Nanobody variants against endoribonuclease YbeY

The target was endoribonuclease YbeY from an unclassified member of candidate division Zixibacteria.

Target sequence: MQVNIFSDSDRRIPRKKIRELISLIEEEEEPPDSTINIIFVRDRKIALLNRNYRGKSGVTDVLSFNIDNEPGESNIFGEIYISTDTAARNAAIFKIGFHKEILHLCCHGLLHLLGYDHEKDDDAEIMEARERQYLGGVE

Starting nanobody, numbered sequentially rather than by an antibody scheme: QLQLVESGGGLVQAGGSLRLSCTASGSTNIQGWFRQGPGKEREFVAMIRSRSFETYYADSVKGRFTISRDNAKNTLYLQMNSLKSEDTAVYYCAALDAEDLSKVVWGKGTRVTVSS

Structure prediction before any mutation:
């Protein structure tokens, strides 16, 4: 799995740790041999995406989109959008390290691309256990 | 609109215990307890992620306070043990609204007084 990381933010992104996290997830989940784009944006951009693709107003922390490729196109598995503004705000308020919050959001976003869901309590517990496993595997 | 209601505050002697509760009217992402002592700024006490139960504590309360959550009741708890006079404060429940994470919602607070 190839990981491309793009950032529209001045904040320093833990690129090495993100790649390590994704390698751990890839090892256990065995996703298709494809590309994932992780795009760091600001609150304004993610609110626009949230409205346009989820029909919701307001800011969210992470959005994930699976990509349906045409035959002969790039094999992109999906895209993960993360607001660095939201991540920084949450980290400051709740005394979480900013890089730890970024890793949590990357993990959450990738598990959504892999088909995990947290709409029901049982599904949420499964996803939660996977998040703990993978985030515990990186430092 | 997400609403938070705290309860469980009161007068307690030093060395005693008290349990605070905070019931949320809707879905939350991260919840926490903060406190404001007389003449002080509001300070962080503890937080929990609603789904993972990952927790963090301020150094001043670590080992004495336990944050927890009952997802079925949508209720956040703070178990406070070995209370000290320095723990006297108004305690606030805070949460991130799962529908808009730019928006922190605060409860009205519950008073805890620790007497010697």

All structures and outcomes here were computed rather than measured, with each variant judged at its predicted binding interface.

Round 1. S52G left the prediction about level, and the starting design remained the reference. The binder's Ser52 had made a backbone hydrogen bond to target Arg132, whereas Gly52 only grazed target Glu128. Next door, binder Arg51 began to pack against Glu128. That contact may have offset the lost bond, or the bond may have mattered little.

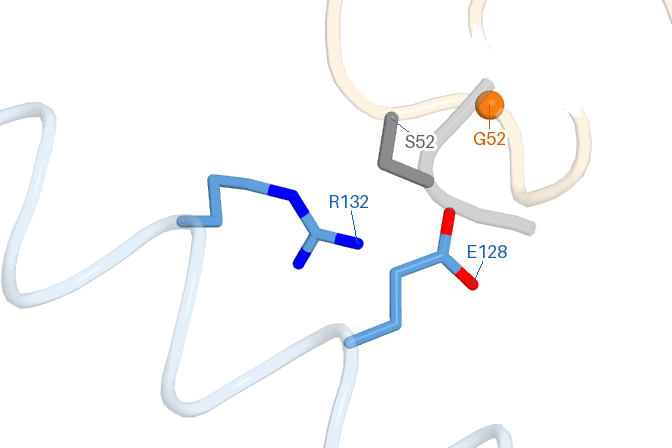
S52G near target Glu128 and Arg132, with the old side chain in gray, the new one in orange and the target's residues in blue. Throughout, dashed lines are the polar contacts of just the one model drawn; the description keeps to bonds found in a majority of the models.

Round 2. Q31M, M47Y and S52G together came out behind the reference in the prediction and were dropped. In the reference, binder Met47 lay against target Phe94 and Ile96, and binder Gln31 just reached Phe94. The variant could not be placed on the target with confidence, so its contacts were unknown. Since S52G alone had been neutral, suspicion fell on the other two mutations, but this round did not separate them.

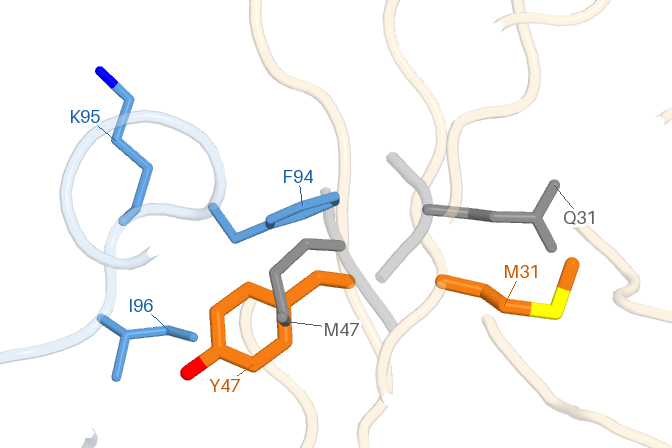
M47Y and Q31M, shown with target Phe94, Lys95 and Ile96.

Round 3. The calculation disfavored S102A, and the serine stayed. Binder Ser102 had rested against Val59 in a target loop, while the alanine variant gave no reliable model of the complex. Alanine lacks only the hydroxyl, which may have helped to shape the binder's loop. No hydrogen bond from Ser102 to the target was seen, however, so the contacts left the cause open.

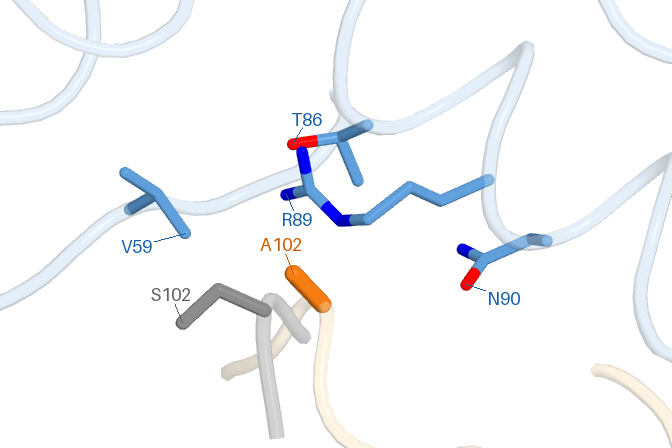
S102A, shown with target Val59, Thr86, Arg89 and Asn90.

Round 4. I30D produced a large predicted gain and became the reference. Binder Ile30 had packed against Asn90 and Phe94 on a target helix. Asp30 kept the Phe94 contact, gave up the packing on Asn90 and brought a negative charge close to target Glu101. Less packing and neighboring like charges would ordinarily count against a design, so these contacts did not explain the gain.

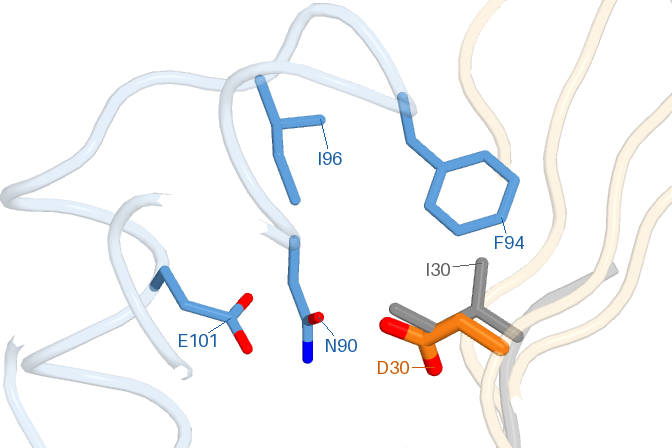
I30D among target Asn90, Phe94, Ile96 and Glu101.

Round 5. R51Y outperformed the reference in silico and was carried forward with I30D. Binder Arg51 had formed a salt bridge with target Asp61, and had both packed against and hydrogen-bonded to target His108. Tyr51 hydrogen-bonded to Asp61 and packed against both residues, while binder Ser52 gained a backbone hydrogen bond to target Glu131. The salt bridge was apparently dispensable. Tyrosine may have suited this spot because it offered a flat ring to the histidine while retaining a polar tip.

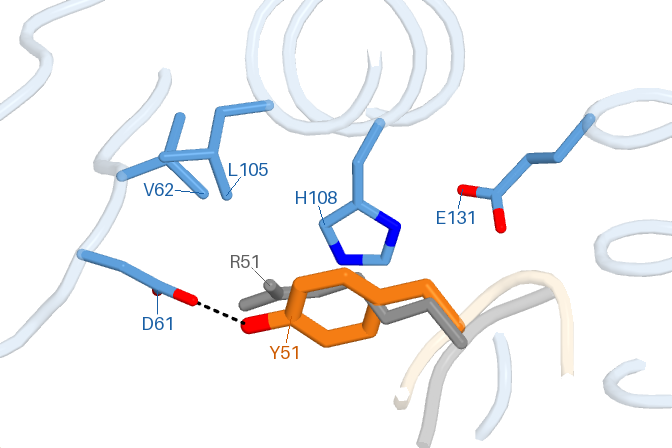
R51Y, shown with target Asp61, Val62, Leu105, His108 and Glu131.

Round 6. E54S was predicted to be harmful, and the reference did not change. Binder Glu54 had made a salt bridge with target Lys100 and a hydrogen bond to target His104. Ser54 made neither and only brushed target Arg132. Serine is uncharged and much shorter than glutamate, so losing those links to the target helix was a plausible cause in this background.

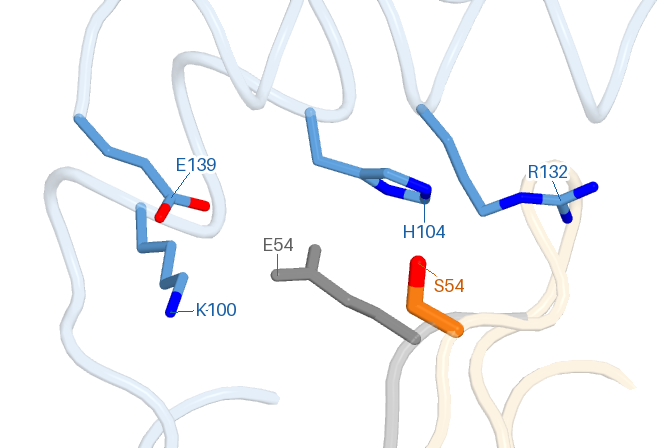
E54S, shown with target Lys100, His104, Arg132 and Glu139.

Round 7. The combination of D30I, E54S and L96V came out ahead in the prediction and became the reference, with Tyr51 retained. Back at isoleucine, binder position 30 again packed against target Asn90 as well as Phe94, and no longer held a like charge near target Glu101. Binder Val96 kept the leucine's contact with Phe94 but not the one with Asn90. Binder Ser54 lost the bonds to target Lys100 and His104 and barely reached target Glu128. Elsewhere, binder Tyr51 left target Asp61 and gained packing on target His118, while binder Ser52 traded its bond to target Glu131 for packing on Glu128. E54S had lost on its own and D30I undid an earlier gain, which suggested that the effects depended on context. The smaller valine may have fitted better alongside Ile30, but no single mutation could be credited.

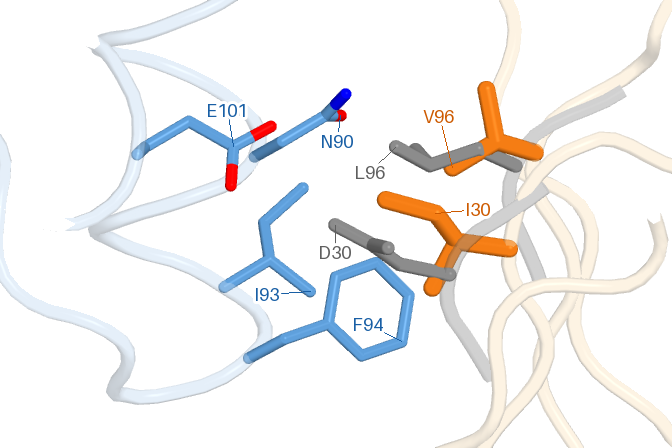
D30I and L96V, shown with target Asn90, Ile93, Phe94 and Glu101.

Round 8. M47Y, S52G and F53G brought a large predicted loss and were discarded. Binder Tyr47 packed against target Phe94 and Ile96, just as the methionine had. Binder Ser52 had packed against target Glu128 and binder Phe53 had skimmed it, whereas both glycines made only marginal contact with target Glu128 and Arg132. Adjacent glycines could have loosened the loop next to Tyr51, or the rigid ring at position 47 could have fitted less well than flexible methionine. The modest contact changes did not decide between these explanations.

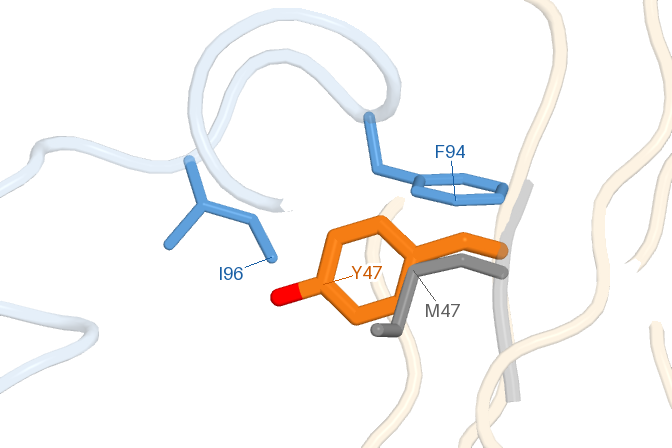
M47Y beside target Phe94 and Ile96.

Round 9. With E99Y, the design underperformed in silico, so the glutamate was kept. Both Glu99 and Tyr99 of the binder sat at the fringe of the target loop formed by Ser57, Gly58 and Val59. The aromatic ring gained no real packing, and the unchanged contacts offered no explanation for the loss.

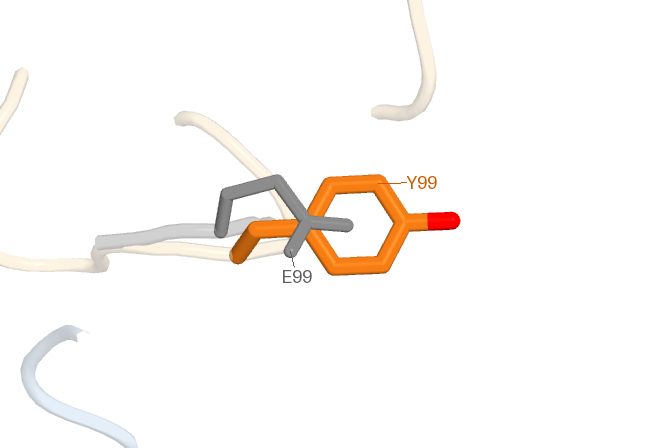
E99Y, with no target residue close enough to be drawn.

Round 10. I30M, M47Y and E99N were strongly disfavored by the calculation, and none was retained. Each binder position kept its partners on the target: Met30 lay against Asn90 and Phe94, Tyr47 lay against Phe94 and Ile96, and Asn99 stayed at the edge of Ser57, Gly58 and Val59. A poorer fit around Phe94 was possible, although the contacts did not show one. M47Y had again appeared in a losing variant, but had not been tested alone.

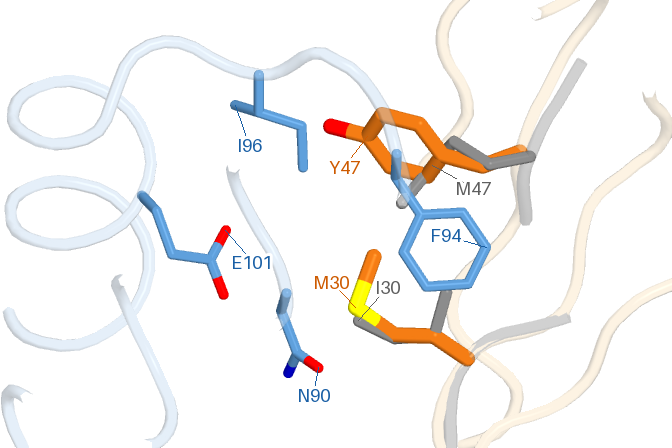
I30M and M47Y, shown with target Asn90, Phe94, Ile96 and Glu101.

Round 11. S54K fell behind the reference in the prediction and was set aside. Binder Ser54 had lightly touched target Glu128, and Lys54 found no stable partner, forming no salt bridge with that glutamate. Since Glu54 had earlier paired with target Lys100, a positive charge here may have been unwelcome near that lysine.

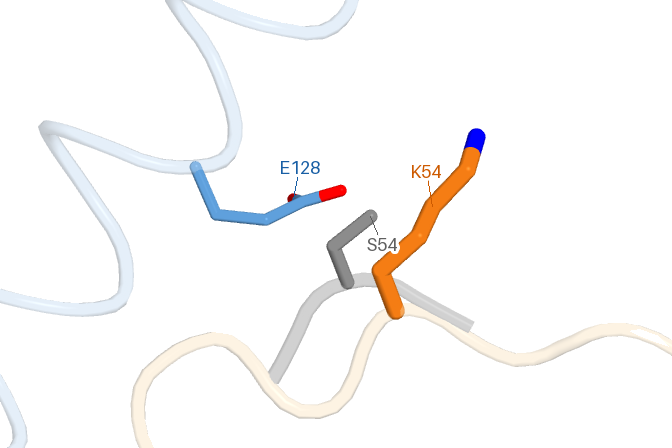
S54K, shown with target Glu128.

Round 12. Y51H, S52F and L101R underperformed by a wide margin in silico, leaving the reference in place. Binder Tyr51 had hydrogen-bonded to target His104 and packed against target His108 and His118, with binder Ser52 against target Glu128. Binder Leu101 had nestled among target Thr60, Asp61 and Thr86, while its backbone bonded to target Arg89 and to the backbone of target Val59. The variant had no trustworthy bound arrangement to inspect. Putting a long, positive side chain near Arg89 could have upset this site, but either of the other mutations might also have been responsible.

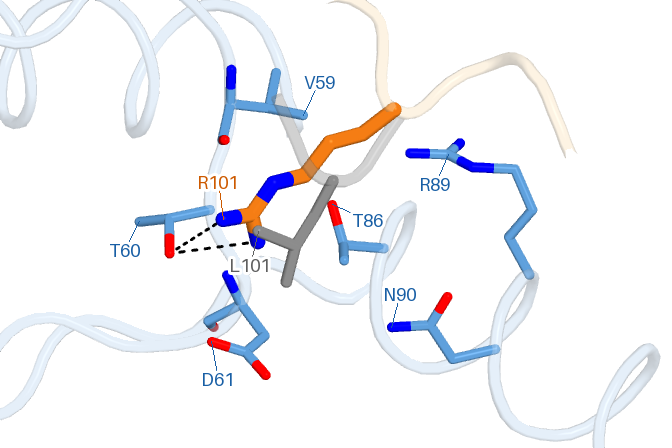
L101R, shown with target Val59, Thr60, Asp61, Thr86, Arg89 and Asn90.

Round 13. Y51L gave a predicted loss, and the tyrosine remained. Binder Leu51 still packed against target His118, but lacked the tyrosine's hydrogen bond to target His104 and its packing on target His108. Together with round 5, this suggested that the histidine cluster was better served by an aromatic ring with a hydroxyl than by either a charged or a purely aliphatic side chain.

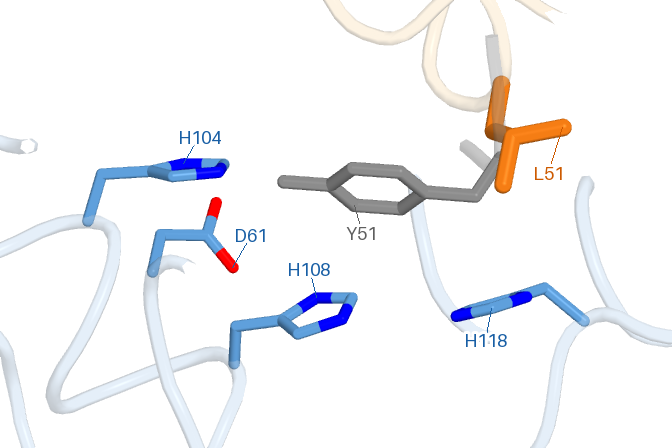
Y51L, shown with target Asp61, His104, His108 and His118.

Round 14. N29K was disfavored in the calculation and was not adopted. Binder Asn29 had made only glancing contact with target Asp61 and Asn90, whereas Lys29 formed a salt bridge with Asp61. The added contact did not account for a loss. Possibly the cost of removing water from the charges outweighed their attraction, or the lysine crowded binder Leu101, which also packed against Asp61.

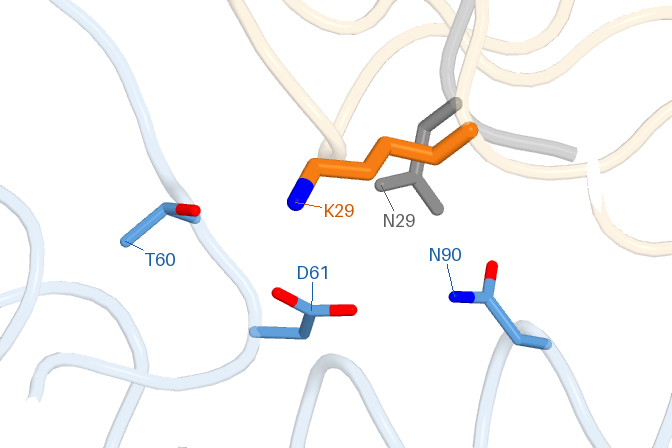
N29K near target Thr60, Asp61 and Asn90.

Round 15. D100S was predicted to be very harmful, and the aspartate was kept. Binder Asp100 had packed against target Gly58 and hydrogen-bonded to the backbone of target Val59. With serine, the prediction could not settle confidently on a complex. The shorter, neutral side chain may have been unable to replace the carboxylate as a hydrogen-bond acceptor, loosening the modelled grip on this loop.

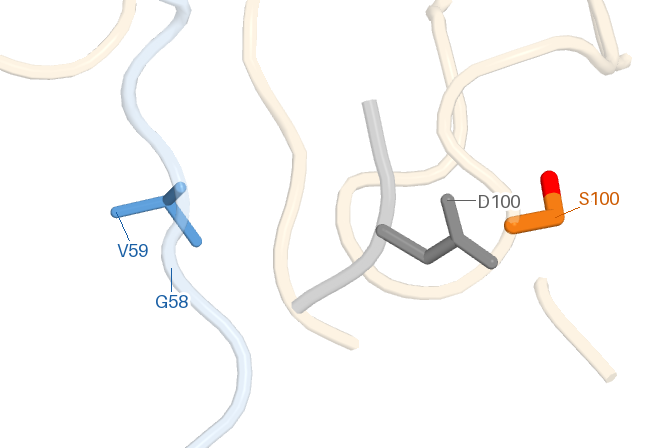
D100S beside target Gly58 and Val59.

The best design overall was the reference from round 7, which differed from the start by R51Y, E54S and L96V. It came out far ahead of the starting design in the prediction, and its interface was modelled with confidence.

Final sequence: QLQLVESGGGLVQAGGSLRLSCTASGSTNIQGWFRQGPGKEREFVAMIRSYSFSTYYADSVKGRFTISRDNAKNTLYLQMNSLKSEDTAVYYCAAVDAEDLSKVVWGKGTRVTVSS

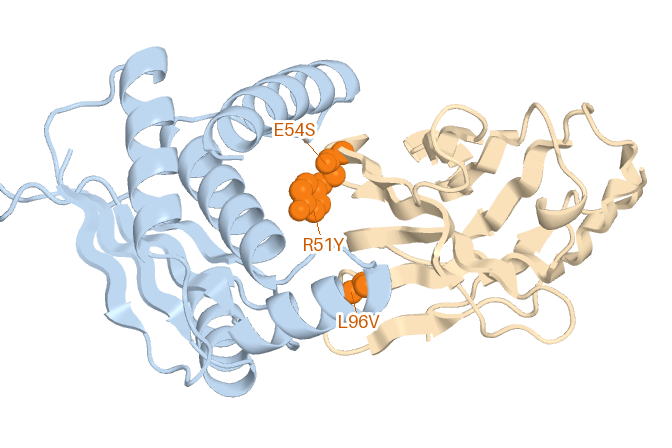
The whole final complex, with the target in pale blue, the binder in pale orange and the side chains that differ from the start as orange spheres.

The predictions favored a binder that engaged three parts of YbeY. The first was the largely hydrophobic patch around target Phe94, covered by binder Ile30, Phe34, Phe44, Met47 and Val96. Nonpolar side chains filled these positions in the best design, although Asp30 had been strongly favored in a background with Leu96, and the two phenylalanines were never varied.

The second was the target loop from Gly58 to Asp61, held by binder Asp100, Leu101 and Ser102. Single mutations supported aspartate at position 100, where it bonded to the target backbone, and serine over alanine at position 102. The case for leucine at position 101 rested mainly on its modelled packing.

The third was the group of target His104, His108 and His118, where the calculation preferred tyrosine at binder position 51 to arginine or leucine. Nearby, binder Arg49, also never varied, bonded to His104 and formed a salt bridge with target Glu101.

The predictions argued against lysine at binder positions 29 and 54, and against tyrosine at position 99. Every combination containing M47Y also lost, including the one with glycines at positions 52 and 53. Serine at position 54 was disfavored alone and came out ahead only in company with Ile30 and Val96, so the predictions supported those residues as a set.